Engineer: The target is a phage tail assembly protein from Cyanophyceae: MLQTEFHFQLPKGLYINGELHQQGKIKLLTAKDEFIMQDLSNHNPHIDFVFLVLAQAITKLGNLAQVTPQQLEQLFLPDFLYLQDLFSQLQPQNVTPSGEL

The starting minibinder is: MKPELQRRLEELADMGEEFDYDEMKRRALRILRESGEKPRESEVKGDSPRARLVRLAIRIYYHELND

Predicted structure:
Amino acid sequence: MLQTEFHFQLPKGLYINGELHQQGKIKLLTAKDEFIMQDLSNHNPHIDFVFLVLAQAITKLGNLAQVTPQQLEQLFLPDFLYLQDLFSQLQPQNVTPSGEL
Amino acid sequence: MKPELQRRLEELADMGEEFDYDEMKRRALRILRESGEKPRESEVKGDSPRARLVRLAIRIYYHELND
């Protein structure tokens, strides 16, 4: 089987409920994921699309099986930039700028 | 964009390693509202962390204007 999930470590880490989360997993997005993200964006126009994308792609962060876009807004900026770079490296090259900053 | 705005946004970007997206948002909105300018992300060149954070500040500003 092709590998569709990849491990990462945040440079600084994300604090959730006073606990530091640095280790995680990120997956390749599918066409179904893109449909889900478009639907979420339509219903949440105030959330920057990049956080909807990252929340959909991240499958684990520390002991959390899911992260919300709101939790990701609390990333330190070096971690945010790291995740954007990692996402761009992993996804197919046909990605439009809509999922990137 | 005018040099003064560019300087302020670059200073914000240089400080950005120490704060989260919400802090960047608050500071970016203040700087851009005070400037009275309407810069575009395309005016910022390069792939440096500084340039990327300056573009992020501009993107945040327009995102908040639409809310």

Analyst: Every structure and outcome here is a computed prediction, not a laboratory measurement.

Engineer: What does G16->Q do in the binder's first helix?

Analyst: The starting design has no reliable placement on the target, so G16 has no known partners. The variant is predicted to bind more weakly. Its placement is also uncertain, leaving the loss unexplained.

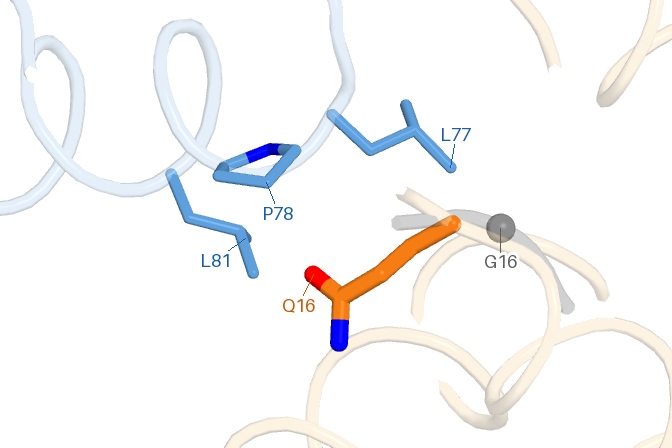
G16->Q near target L77, P78 and L81, with the old side chain gray, the new one orange and target residues blue. Here and below, any dashes link polar atoms that lie close in one sampled model; some don't hold up in repeat predictions, and the text doesn't count them.

Engineer: And Y21->N + M24->Y, in helix 2?

Analyst: Neither original residue has contacts that can be assigned. The predicted effect is negative, and with no dependable structure, neither mutation can be singled out.

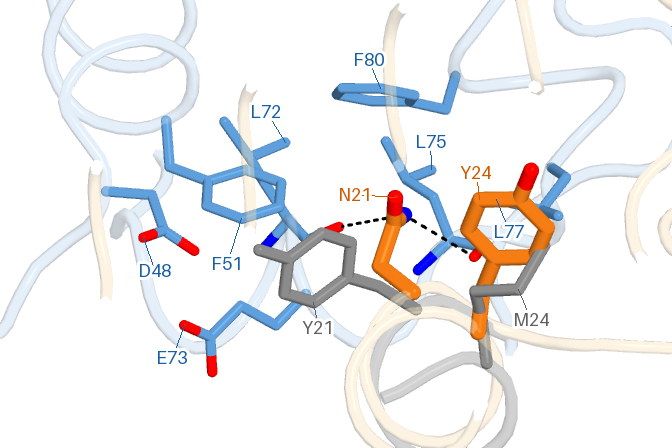
Y21->N + M24->Y with target D48, F51, E73, L77 and F80.

Engineer: What about F19->L, in the loop between those helices?

Analyst: F19's partners are likewise unknown. Predicted binding is about the same and the placement remains unresolved, so the starting design stays the baseline.

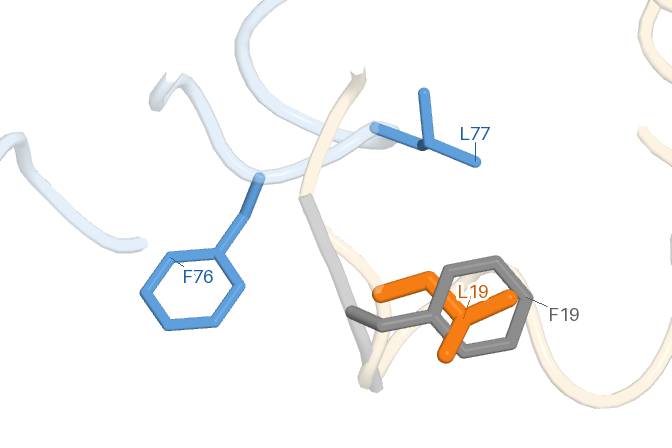
F19->L beside target F76 and L77.

Engineer: How does D67->Q fare, at the binder's C-terminus?

Analyst: D67 has no established contacts either. This variant is predicted to bind more tightly and becomes the baseline. The binder now takes a definite position, with Q67 grazing target P45. Removing a negative charge may help near target D48, which already has binder E64 close by.

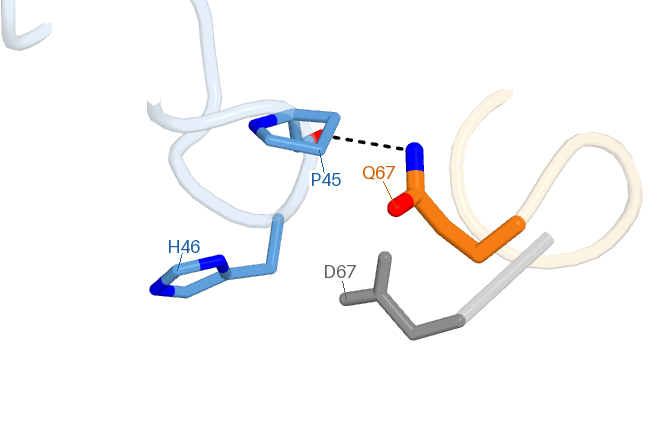
D67->Q beside target P45 and H46.

Engineer: What does G16->Q do on this baseline?

Analyst: G16 lightly brushes target L77 and P78. The mutation brings a large predicted loss, and the binder no longer settles reliably. A longer side chain may be hard to fit in this particular background.

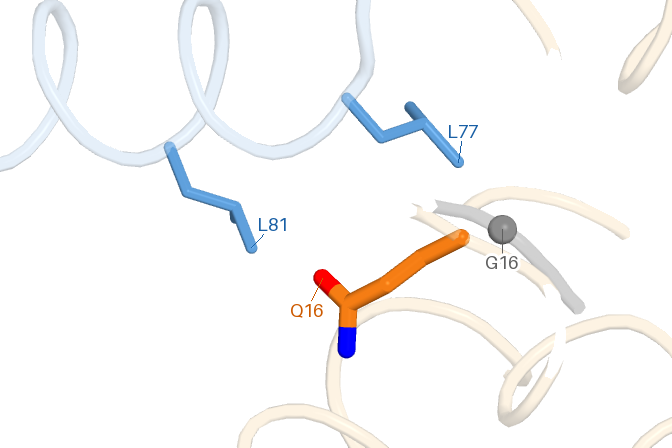
G16->Q with target L77 and L81.

Engineer: And D22->S, in helix 2?

Analyst: D22 makes marginal contact with target E73. Serine is predicted to impair binding here, and the placement becomes uncertain. The contacts don't explain this, since removing an acid beside another acid would ordinarily seem helpful.

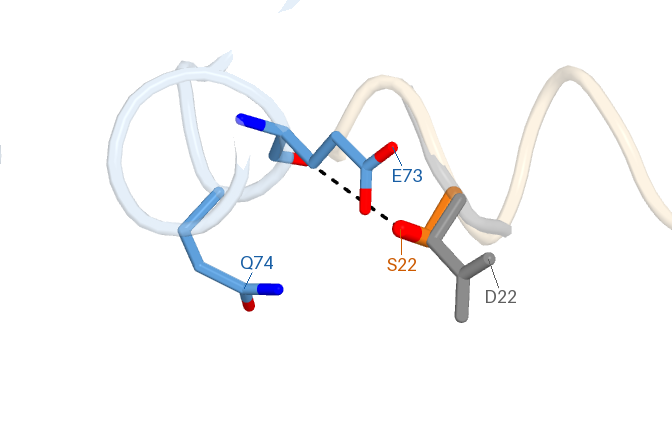
D22->S beside target E73 and Q74.

Engineer: What happens with E17->D + Y21->Q?

Analyst: E17, in helix 1, rests against target P78, while Y21 hydrogen-bonds to target D48 and lies against F51, L77 and F80. The pair is predicted to bind far more weakly, with no trustworthy placement. Losing an aromatic ring from that hydrophobic patch is a plausible cause, though shortening E17 may contribute.

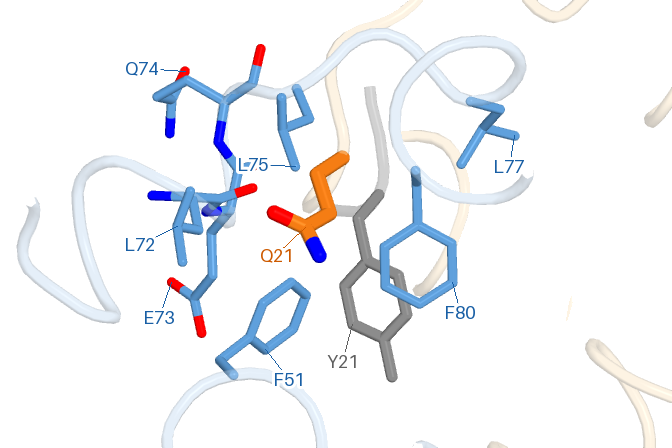
Y21->Q, overlaid on the earlier design's pose, among target F51, L75, L77 and F80.

Engineer: How about F19->D?

Analyst: F19's backbone hydrogen-bonds to the backbone of target L77. The predicted effect is strongly negative, and the binder loses its defined position. Aspartate could make the same backbone bond, so a hydrophobic side chain may be needed to hold the loop in shape.

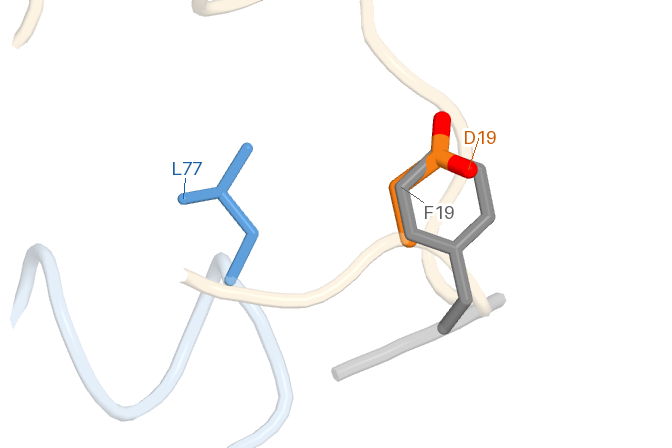
F19->D beside target L77.

Engineer: What comes of D20->T + E41->R?

Analyst: Both sit in loops, D20 against target Q74 and E41 without a consistent partner. This is a large predicted gain, and both mutations join the baseline. T20 spans target Q74, L75 and F76, while R41 just reaches L101. Target E73 gains packing from binder Y21, a backbone hydrogen bond with D22 and a salt bridge with K25. Neutral, branched threonine probably suits this partly hydrophobic stretch, but its effect isn't separated from that of R41.

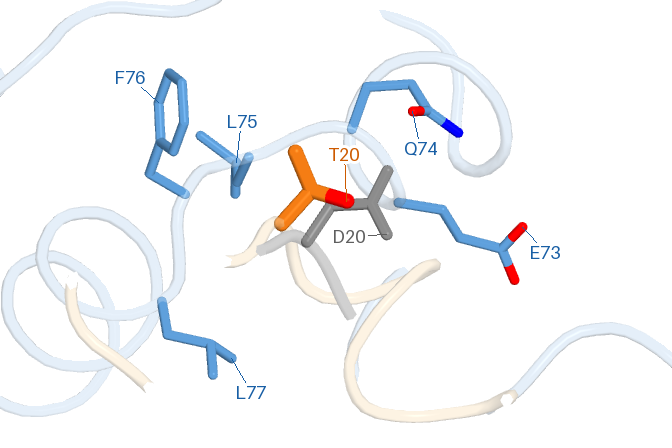
D20->T along target E73 through L77.

Engineer: And T20->M?

Analyst: T20 contacts target Q74, L75 and F76. With methionine, the design is predicted to bind more weakly. M20 keeps those partners and binder D22 gains a hydrogen bond to target Q74, but binder K25 loses its salt bridge to E73. Compact threonine may brace the loop better than a long, flexible chain.

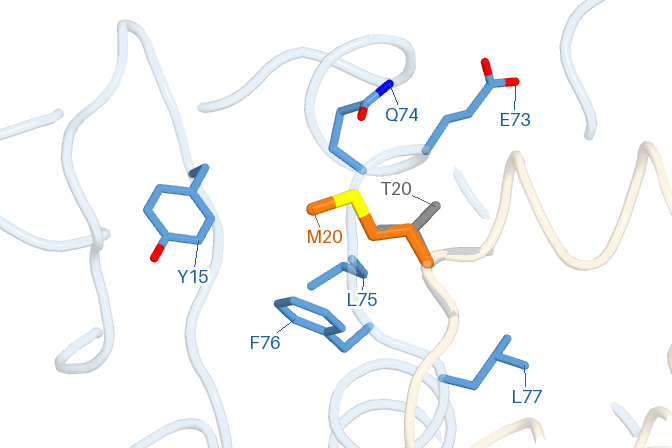
T20->M with target Q74, L75 and F76.

Engineer: What does F19->L do in the current background?

Analyst: F19 pairs backbone to backbone with target L77. Leucine is predicted to improve binding and is carried forward. The same bond persists, so the contacts don't explain the gain. Leucine may fit the loop better, in a way that made no difference in the poorly placed starting design.

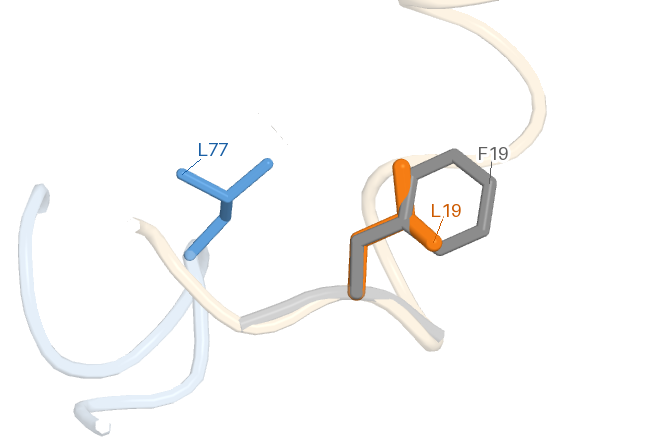
F19->L next to target L77.

Engineer: How does D14->E + H63->E compare?

Analyst: D14, in helix 1, has no stable target contact. H63, in helix 3, hydrogen-bonds to the backbone of target H46 and leans on D48. The result is a predicted loss. Neither glutamate engages the target. Binder R59 gives up its salt bridge with target D48 and meets L101, binder K25 switches from target E73 to D48, and binder E17 touches target P78. Repulsion between E63 and target D48 is a likely cause, though the mutations aren't separated.

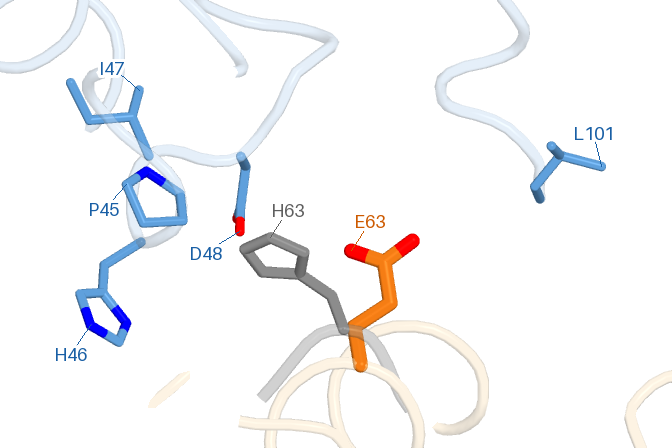
H63->E near target P45, H46 and D48.

Engineer: What about Y21->W + R52->D?

Analyst: Y21 hydrogen-bonds to target D48, pairs with the L75 backbone and nestles among F51, E73, L77 and F80. R52, in helix 3, forms a salt bridge with target D85. The variant is predicted to bind much more weakly. W21 keeps the packing and backbone bond but only rests against D48, and D52 loses contact. Binder K25 also loses its bridge to target E73, although binder E17 and R59 pick up packing. Both the missing hydrogen bond and the reversed charge near D85 could be responsible.

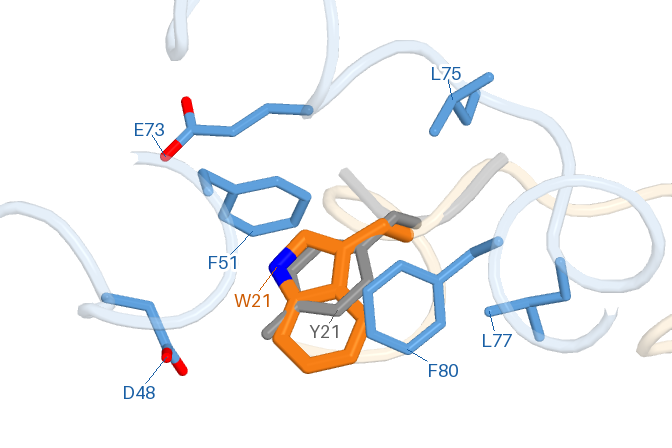
Y21->W among target D48, F51, L77 and F80.

Engineer: And G16->Q + D22->S together?

Analyst: G16 skims target L77 and P78. D22 shares a backbone hydrogen bond with target E73, with their negative charges close together. The predicted effect is positive, and the pair enters the baseline. Q16 lies against L77, while S22 keeps the backbone bond and fits against E73. Binder E17 gains a salt bridge to target K12, as binder K25 loses its own to E73. Each mutation alone was unfavorable on earlier baselines. Added packing and reduced repulsion may pay off only with the remodelled loop, or the two mutations may need each other.

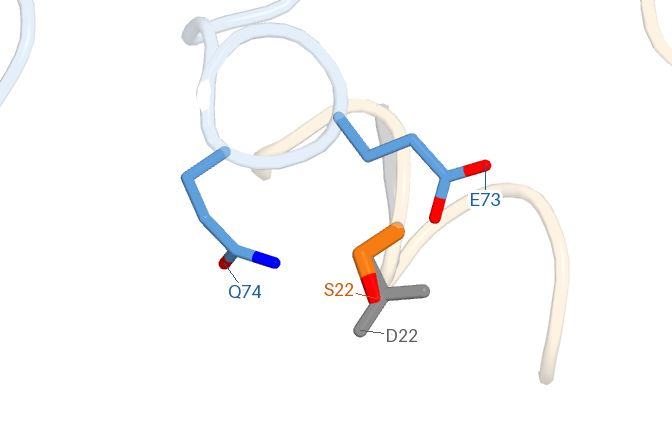
D22->S with target E73 and Q74.

Engineer: What does T20->F + S22->H give?

Analyst: T20 covers target Q74 through F76, and S22 sits against target E73, bonded through the backbone. The predicted loss is large, and no reliable placement remains. These rings may be too bulky where the backbones approach closely, though either could be the main cause.

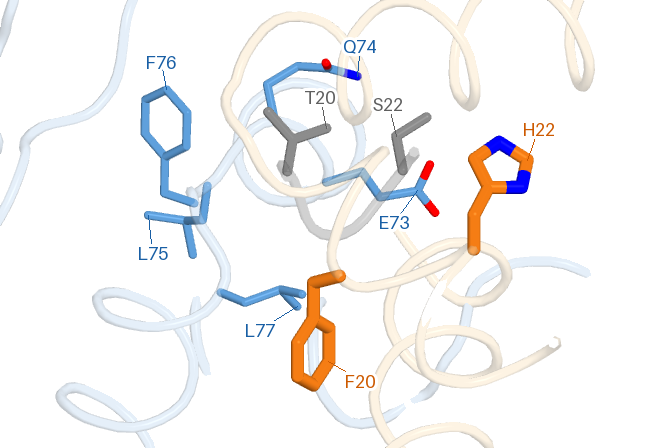
T20->F + S22->H, overlaid on the earlier design's pose, along target E73 through L77.

Engineer: How about P49->A + R59->K, in helix 3?

Analyst: P49 only grazes target L81, and R59 forms a salt bridge with target D48. Predicted binding is essentially unchanged, so the baseline stands. A49 still grazes L81, K59 hydrogen-bonds to the target L101 backbone instead of pairing with D48, and binder R52 adds a hydrogen bond to target Q84. The new bonds may offset the lost bridge.

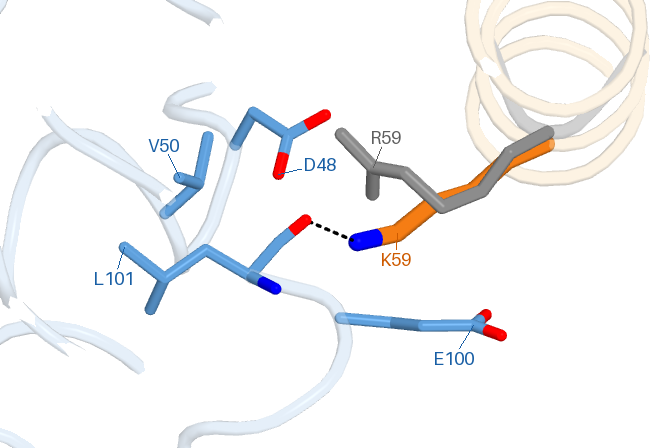
R59->K near target D48, E100 and L101.

Engineer: And L56->F + Q67->L?

Analyst: L56, in helix 3, presses against target F80. Q67 hydrogen-bonds to the target P45 backbone and touches H46. The pair is predicted to impair binding severely. F56 reaches both F80 and L101, but L67 loses contact. Binder R52 comes off target L81, binder K25 replaces R59 in the bridge to target D48, and binder S22 trades packing on E73 for another hydrogen bond. Leucine's side chain cannot hydrogen-bond, and phenylalanine may shift helix 3, so both could matter.

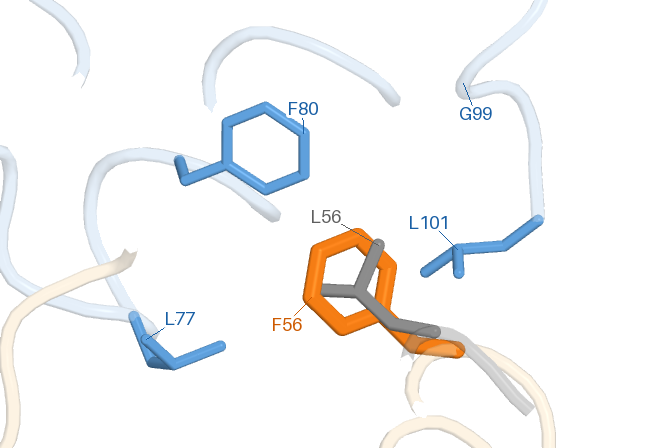
L56->F with target L77, F80 and L101.

Engineer: Which design ranks highest overall?

Analyst: The one carrying G16->Q + F19->L + D20->T + D22->S + E41->R + D67->Q, which is predicted to bind far more tightly than the start. Its sequence is: MKPELQRRLEELADMQEELTYSEMKRRALRILRESGEKPRRSEVKGDSPRARLVRLAIRIYYHELNQ

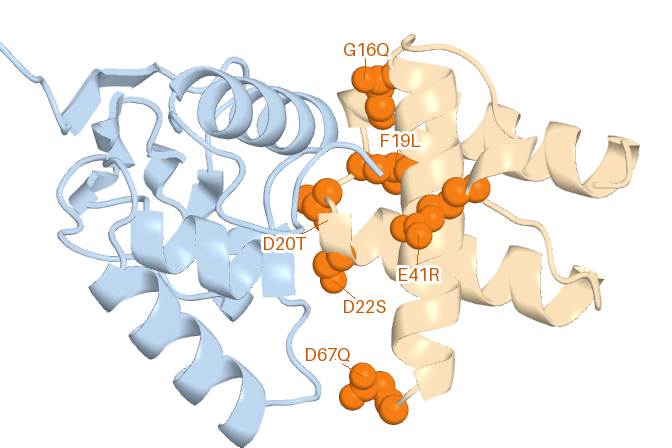
The final complex, with the target pale blue, the binder pale orange and side chains that differ from the start as orange spheres.

Engineer: So what does this target want from a binder?

Analyst: The predictions favor a segment, binder positions 19 to 22, that makes backbone hydrogen bonds with target L77, L75 and E73. They prefer hydrophobic leucine at 19, compact threonine at 20, and tyrosine at 21, which combines packing on target F51 and F80 with a hydrogen bond to D48. Serine at 22 and glutamine at 16 are favored as a pair with that loop in place.

Around this segment, binder M24, L53 and L56 cover the hydrophobic target residues L77, F80 and L81. Binder E17, R52 and R59 complement the charges of target K12, D85 and D48, although the R59 bridge looks replaceable. Binder R55 holds target L101, H63 rests on target D48, and neutral, polar Q67 meets target P45 and H46.

The predictions argue against aspartate at 19 and methionine at 20. Less certainly, because these came in pairs, they disfavor replacing Y21, acids at 52 or 63, rings at 20, 22 or 56, and leucine at 67.